# A nanobody against an actinomycete carrier domain

The nanobody covered a largely helical patch on a carrier domain-containing protein from Actinomycetes. The patch combined exposed hydrophobic side chains with a polar end, marked by an asparagine and a serine, and a neighbouring acidic stretch. All structures and outcomes here are predictions from a structural model, plausible but unverified by experiment.

Target sequence: MTTTEQTEAIRTQVRAYLTEELATPVADDLNIFGAGLANSLFTIQLVTYVERAFGVQVGTDELDEVHFCSVDAITAFVAAKPARSVA

Starting nanobody: QVQLVESGGGSVQAGGSLRLSCAASGNTSSILVVGWFRQAPGKEREGVAALEVADGNTYYADSVKGRFTVSLDNAKNTVYLQMNSLKPEDTALYYCAALVRLRGSGSPGRGLAIYWGQGTQVTVSA

Co-folded model of the target and the binder:
């Protein structure tokens, strides 16, 4: 699987998760915090989901809105991390 | 830097009530948000309720709205989850989590971390 194909697979999975959890379609570049769709409870849940679903760790200096504010941001963050297989 | 200890779990019949406690210690003045999460066997961990410490705003999952209430006792550095009208579907391991501003970050930008408790079991029998 090429890097482009891996990134698009991540994007598809993140889009599906956010659509389901926020109960509305989200454009890939929509800032979910700025749009009022995400709150403090969801922030903690989202970080936990990303770590588990993609086998990555969110480091101390990586937990910020820039990395988690949209489908595109989360996708880029995950794509930049070394993957660890869980299953 | 921040330690969280949950208590108050146990077994209860459907329709009953429990109150969970999340006692915080360490650098508690840096806590921004405290949340309750749960994980049932074979399911993903899900958010239940959260409280923003500075303004007291609260948030709830739809599945618990009207039944669960989160509150803060600043004097005891303790957050509570009052769980009423419990259902068998509420059976899970319950965790508290804190979103914390890290002390001593000398860099411009963002020093945030999430700390988790060890969990307390809630079992609701039919």
């Amino acid at each position: 699987m090429t890097t482009t194909e891996q990134t698009e697979a991540i994007r598809t999975q993140v889009r599906a998760y956010l659509t389901e959890e926020l109960a509305t379609p989200v454009a890939d570049d929509l800032n979910i915090f700025g749009a009022g769709l995400a709150n403090s409870l969801f922030t903690i849940q989202l970080v936990t989901y990303v770590e588990r679903a993609f086998g990555v760790q969110v480091g101390t200096d990586e937990l910020d809105e820039v990395h988690f504010c949209s489908v595109d941001a989360i996708t880029a963050f995950v794509a930049a991390k070394p993957a660890r297989s869980v299953a | 830097q921040v330690q969280l200890v949950e208590s108050g779990g146990g077994s209860v019949q459907a329709g009953g009530s429990l109150r969970l406690s999340c006692a915080a210690s360490g650098n508690t003045s840096s806590i921004l948000v405290v949340g309750w999460f749960r994980q049932a066997p074979g399911k993903e961990r899900e958010g239940v309720a959260a409280l923003e410490v500075a303004d007291g705003n609260t948030y709830y999952a739809d599945s618990v709205k009207g039944r669960f209430t989160v509150s803060l006792d600043n004097a005891k550095n303790t957050v509570y989850l009052q769980m009423n009208s419990l259902k068998p579907e509420d059976t899970a391991l319950y965790y508290c989590a804190a979103l914390v501003r890290l002390r001593g970050s000398g860099s411009p930008g963002r020093g945030l971390a999430i700390y988790w408790g060890q969990g307390t079991q809630v079992t609701v029998s039919a």

Numbering is sequential along each chain, rather than by an antibody scheme. At the start, the binder's framework lay against target L41, I44, Q45 and R52. CDR1 and CDR2 met target N39, S40 and L41, while CDR3 reached from target I44 and V47 across to T60, L63 and D64. Every swap below was made in the binder, and each mutant was built on and compared with the incumbent, the best design up to that point.

## 1. S107R+L112K

The CDR3 pair S107R+L112K was predicted to be strongly advantageous. Binder S107 had made no lasting contact, and the arginine only grazed target D61. K112 kept the leucine's packing against target L63 and added a hydrogen bond between its backbone and that of target T60.

Lysine offers a long hydrocarbon stem as well as a positive charge, and both swaps may have suited the acidic surroundings, though this mutant could not separate their effects. It became the incumbent.

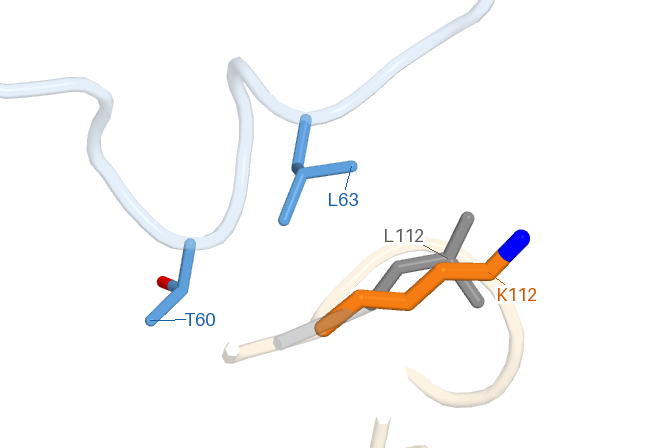
Binder L112K beside target T60 and L63, with the old side chain in gray, the new one in orange and target residues in blue. Only one of the repeated predictions is pictured each time, with dashes for its possible hydrogen bonds; some don't hold up in repeat predictions, and the text doesn't count them.

## 2. L99P+G111P

With L99P+G111P, the modelled interface deteriorated severely. In the incumbent's CDR3, L99 rested on target L63 and G111 lightly touched target T60 and D61, but the mutant could not be placed reliably on the target. Proline restricts the backbone and removes its hydrogen-bond donor, so either swap could have distorted the loop.

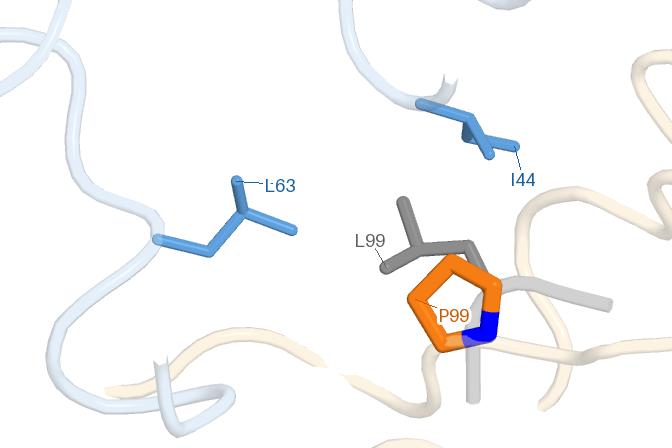
Binder L99P with target I44 and L63.

## 3. L99P

L99P on its own also ranked far lower. No dependable binding mode emerged, so this swap was enough for a large loss without G111P. Proline probably both withdrew the leucine's hydrophobic cover from target L63 and constrained the base of CDR3.

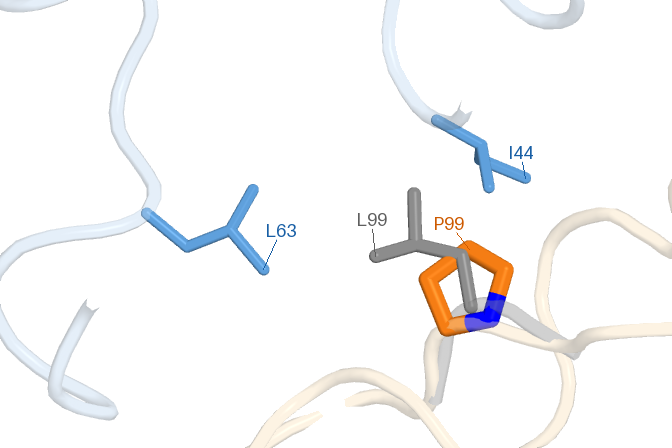
Binder L99P, overlaid on the earlier design's pose, near target I44 and L63.

## 4. R107Y+G111A

R107Y+G111A was predicted to be tolerated, with little change in rank. Y107 lost the arginine's faint contact with target D61, while A111 packed against target T60, which glycine had only brushed. Unless the swaps offset each other, neither the charge at binder 107 nor glycine's flexibility at 111 was essential. The incumbent stayed.

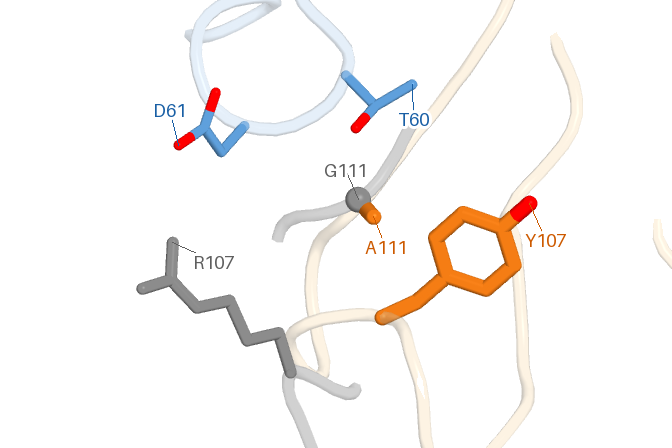
Binder G111A and R107Y with target T60 and D61.

## 5. K112Y+I114F

Introducing K112Y+I114F was predicted to be highly damaging. Binder K112 had engaged target T60 and L63, and I114 had nestled among target I44, V47 and L63. With aromatic rings at both CDR3 positions, the model found no convincing placement. The rings may have been too bulky, or the lost charge may have mattered, and neither swap could be singled out.

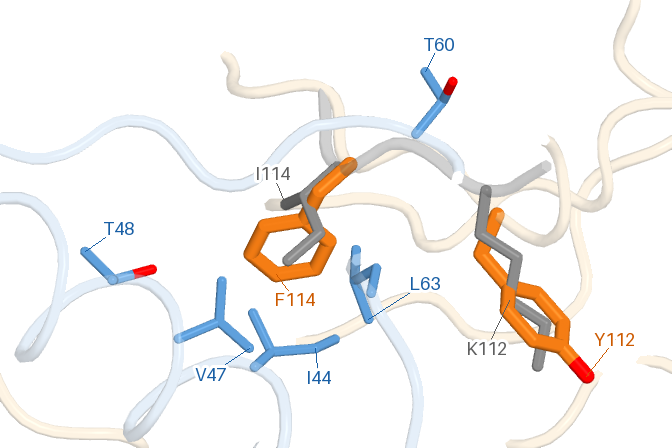
Binder I114F and K112Y, overlaid on the earlier design's pose, with target I44, V47, T48, T60 and L63.

## 6. V33L+A50D

The mutant V33L+A50D ranked far below the incumbent. Binder V33 in CDR1 had packed against target S40, and A50 in CDR2 against target L41, whereas the mutant's position was uncertain. Aspartate beside a leucine risks burying an unpaired charge, and the larger residue at 33 could have crowded the serine. Either might account for the loss.

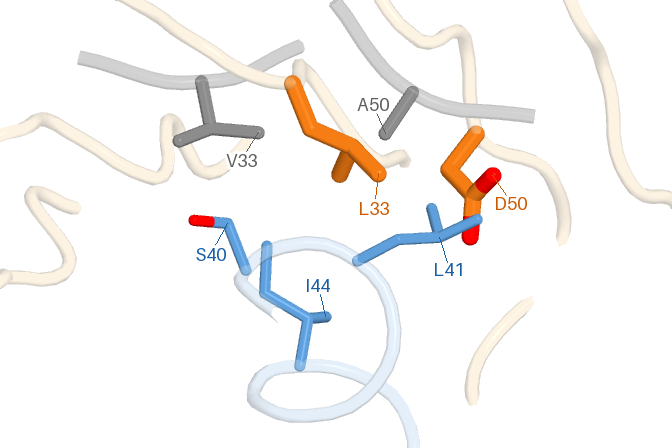
Binder V33L and A50D near target S40, L41 and I44.

## 7. R107Y+I114M

R107Y+I114M made the modelled interface deteriorate sharply. No reliable complex was predicted. Since R107Y had been tolerated alongside G111A, I114M was the likelier cause. Methionine is hydrophobic but unbranched and flexible, and it may have fitted target I44, V47 and L63 less snugly than isoleucine.

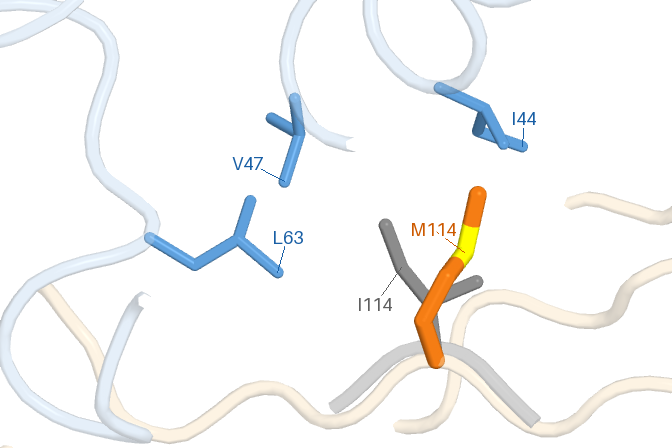
Binder I114M, overlaid on the earlier design's pose, among target I44, V47 and L63.

## 8. G111Y

G111Y left the ranking essentially unchanged. The tyrosine packed against target T60 and D61, where glycine had made only glancing contact. This CDR3 position apparently had room for a large ring, but extra packing on these polar residues brought no predicted benefit, and the swap was not kept.

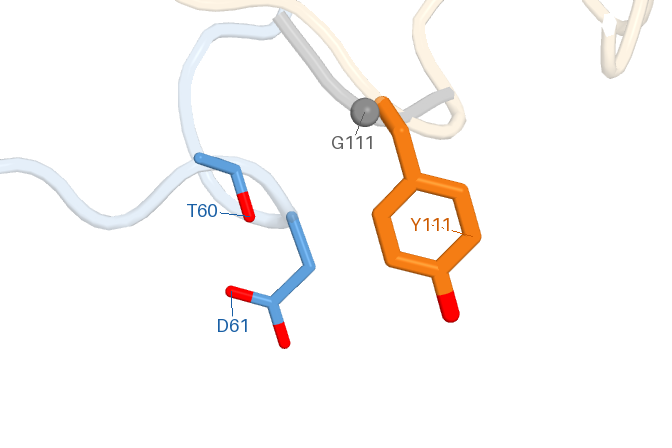
Binder G111Y against target T60 and D61.

## 9. K112Q

K112Q was predicted to be very damaging. Yet glutamine retained both the backbone hydrogen bond to target T60 and the packing on L63, so the contacts did not explain the drop. One possibility is that lysine's positive charge had been attracted at longer range to the target's acidic stretch.

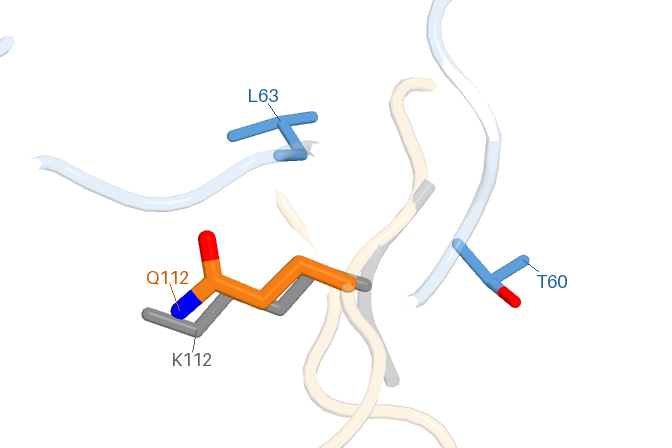
Binder K112Q with target T60 and L63.

## 10. E52R

The CDR2 swap E52R ranked much lower. Binder E52 had packed against target S40 and formed a hydrogen bond with it, and the arginine mutant had no well-defined placement. A carboxylate is a good acceptor for a serine hydroxyl, whereas arginine is longer, oppositely charged and a donor, which probably made it a poor substitute.

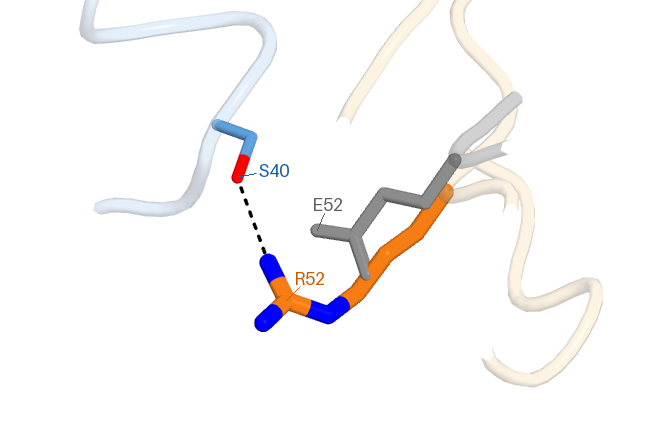
Binder E52R beside target S40.

## 11. Y59Q+L99P

With Y59Q+L99P, the modelled interface deteriorated. In CDR2, Y59 had packed against target N39. Glutamine packed against both N39 and S40 and formed hydrogen bonds to S40 and to the backbone of S40 and L41. P99 touched target I44 in place of L63, binder A113 settled against L63, and binder E52 lost its packing on S40.

The drop was milder than with L99P alone, suggesting that glutamine's hydrogen bonds partly compensated for the proline. Y59Q was not tried by itself, and neither swap was kept.

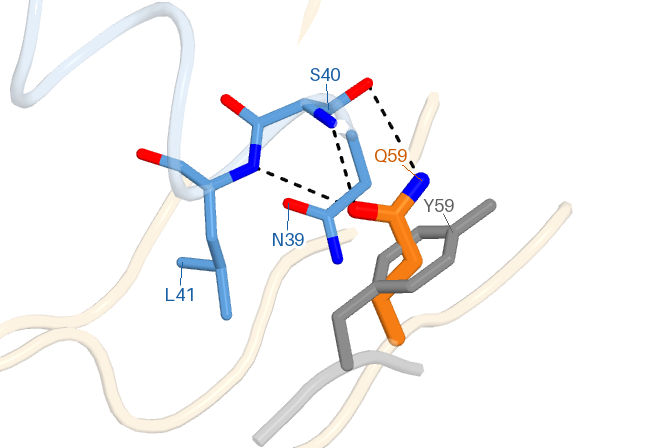
Binder Y59Q with target N39, S40 and L41.

## 12. A113K

A113K was predicted to be highly advantageous. The CDR3 alanine had scarcely reached target L63, while lysine packed against target T60. Elsewhere, binder framework residue E44 gained contact with target Y49. The longer side chain probably helped seat the loop, and its charge may have complemented the nearby acidic residues. This mutant, which retained S107R+L112K, became the incumbent.

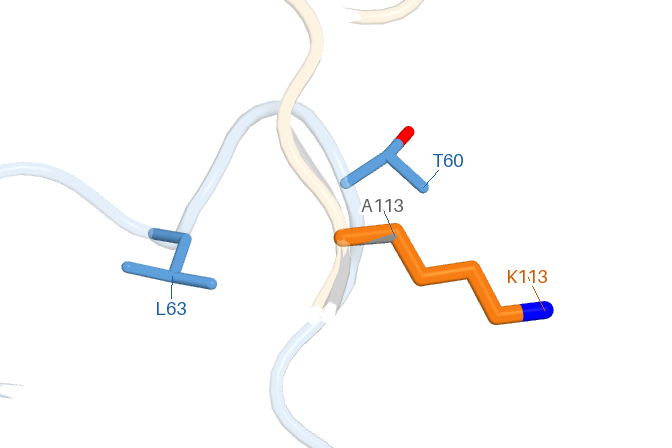
Binder A113K near target T60 and L63.

## 13. K112L

Restoring the starting leucine with K112L ranked lower. As with glutamine, the backbone hydrogen bond to target T60 and the packing on L63 survived, so these contacts were not specific to lysine and did not account for its advantage. The loss from both neutral replacements pointed toward a role for charge.

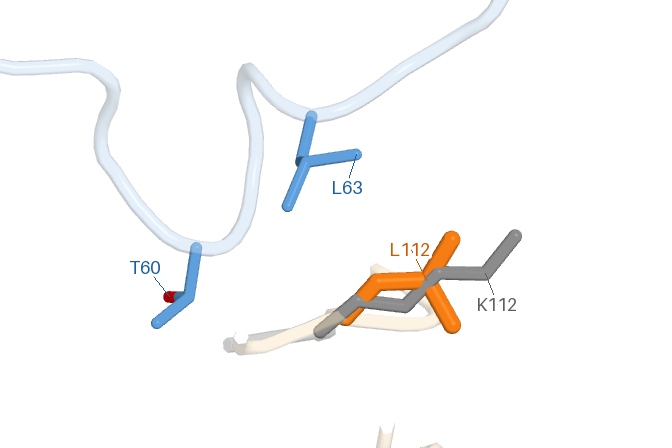
Binder K112L with target T60 and L63.

## 14. Y59T+I114K

For Y59T+I114K, the prediction was severe damage to the interface. Binder Y59 had covered target N39 and S40, and I114 had contacted target I44, V47 and L63, but the mutant lacked a trustworthy docked position. Lysine would put a charge into that hydrophobic cluster, and threonine would offer less reach than tyrosine. Their separate costs were unknown.

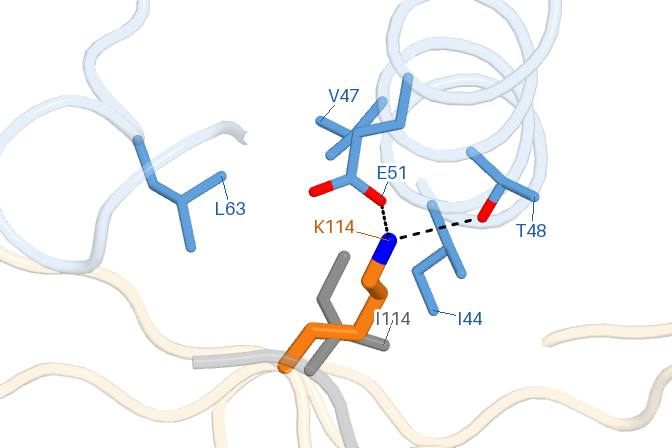
Binder I114K with target I44, V47, T48, E51 and L63.

## 15. I114L

Under I114L, the modelled interface deteriorated. Leucine still met target I44 and L63 but no longer reached V47. Binder K112 also lost its packing on target L63, and binder W116 lost contact with target T48. Leucine and isoleucine are the same size but branch at different carbons, so shape appeared to matter here as well as hydrophobicity.

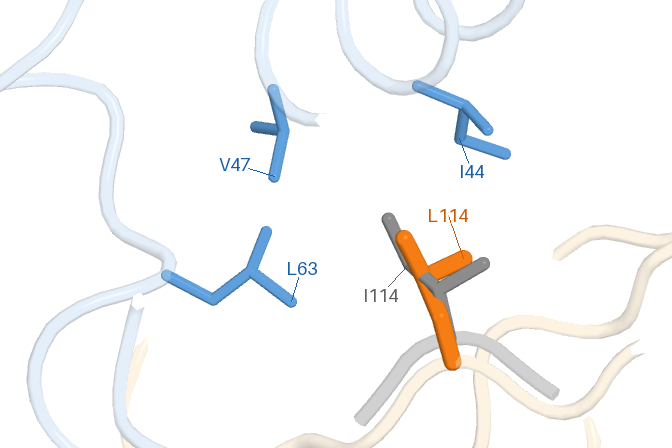
Binder I114L among target I44, V47 and L63.

## 16. L102H+K112D

The CDR3 pair L102H+K112D ranked far lower. Both original residues had contacted target T60, and the model could not settle on a placement for the mutant. Aspartate at 112 may have been repelled by the acidic stretch, in keeping with the earlier losses at that position, although the more polar histidine at 102 could also have contributed.

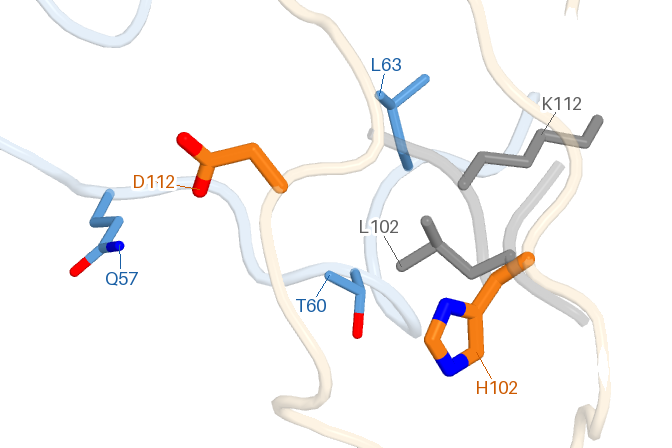
Binder K112D and L102H, overlaid on the earlier design's pose, with target Q57, T60 and L63.

## 17. Y59D+K113I

Y59D+K113I was predicted to be strongly damaging. The binder shifted on the target: D59 kept contact with target N39 but lost S40, and I113 lay against target V58, G59 and L63 instead of T60. Binder L99 gained contact with target I44.

In the framework, binder E44 lost its packing on target Y49 and R52 and its salt bridge to R52, while binder R45 came close to that same arginine. Trading attraction for repulsion probably outweighed the new hydrophobic contacts, but which swap drove the shift was unresolved.

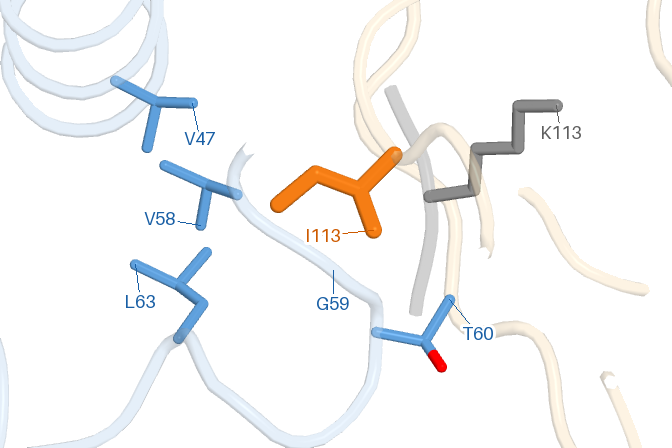
Binder K113I with target V47, V58, G59, T60 and L63.

## 18. E52A

E52A ranked far below the incumbent. Alanine lost the hydrogen bond and packing with target S40 and made no stable contact in their place. Packing was also lost between binder V33 and target I44, binder E44 and target Y49, and binder K112 and target L63. Together with E52R, this suggested that the glutamate's bond to S40 helped position the wider interface.

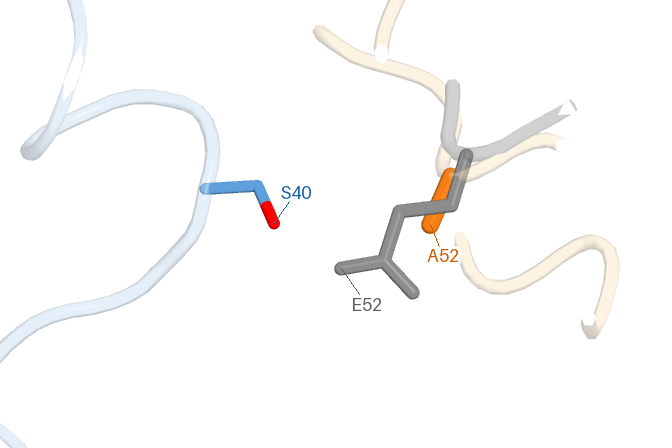
Binder E52A near target S40.

## The resulting design

The best design was mutant 12, carrying S107R+L112K+A113K. It ranked far above the starting nanobody, and its interface was predicted with confidence.

Final sequence: QVQLVESGGGSVQAGGSLRLSCAASGNTSSILVVGWFRQAPGKEREGVAALEVADGNTYYADSVKGRFTVSLDNAKNTVYLQMNSLKPEDTALYYCAALVRLRGSGRPGRGKKIYWGQGTQVTVSA

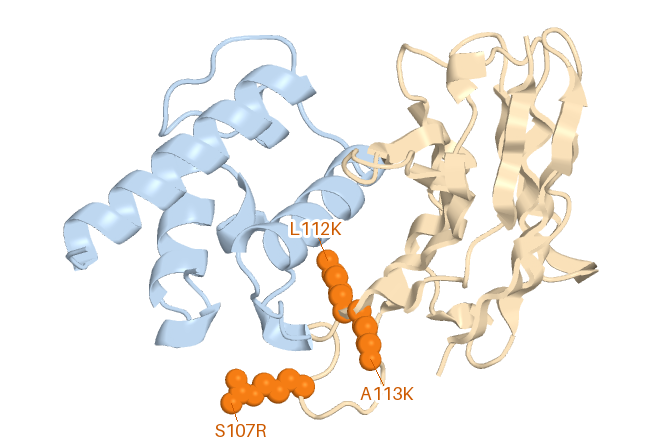
The whole final complex, with the target in pale blue, the binder in pale orange and the side chains that differ from the start as orange spheres.

## What this target wants from a binder

The predictions favored a closely fitted hydrophobic centre. Binder I114 spanned target I44, V47 and L63, with L99 also covering L63 and framework F37 and W116 packing on I44. Even leucine was a poorer fit at 114, and mutants with phenylalanine, methionine or lysine there, each paired with another swap, fared much worse. Proline at 99 was best avoided.

Beside target T60 and the acidic stretch, the predictions favored lysine at binder 112 and 113, probably for its reach and charge. Neutral replacements at 112 ranked lower even with the main contacts intact. Positions 107 and 111 appeared more permissive, with no predicted gain from added packing at 111.

At target S40, the model preferred the hydrogen-bond acceptor of binder E52 to either alanine or arginine. Keeping the compact V33 and A50 and the aromatic Y59 was the safer choice nearby, although they were changed only in pairs and glutamine at 59 showed some promise. The favored arrangement also preserved the backbone hydrogen bond from binder G47 to target Q45 and the salt bridge from binder E44 to target R52, and avoided bringing a positive charge up against that arginine.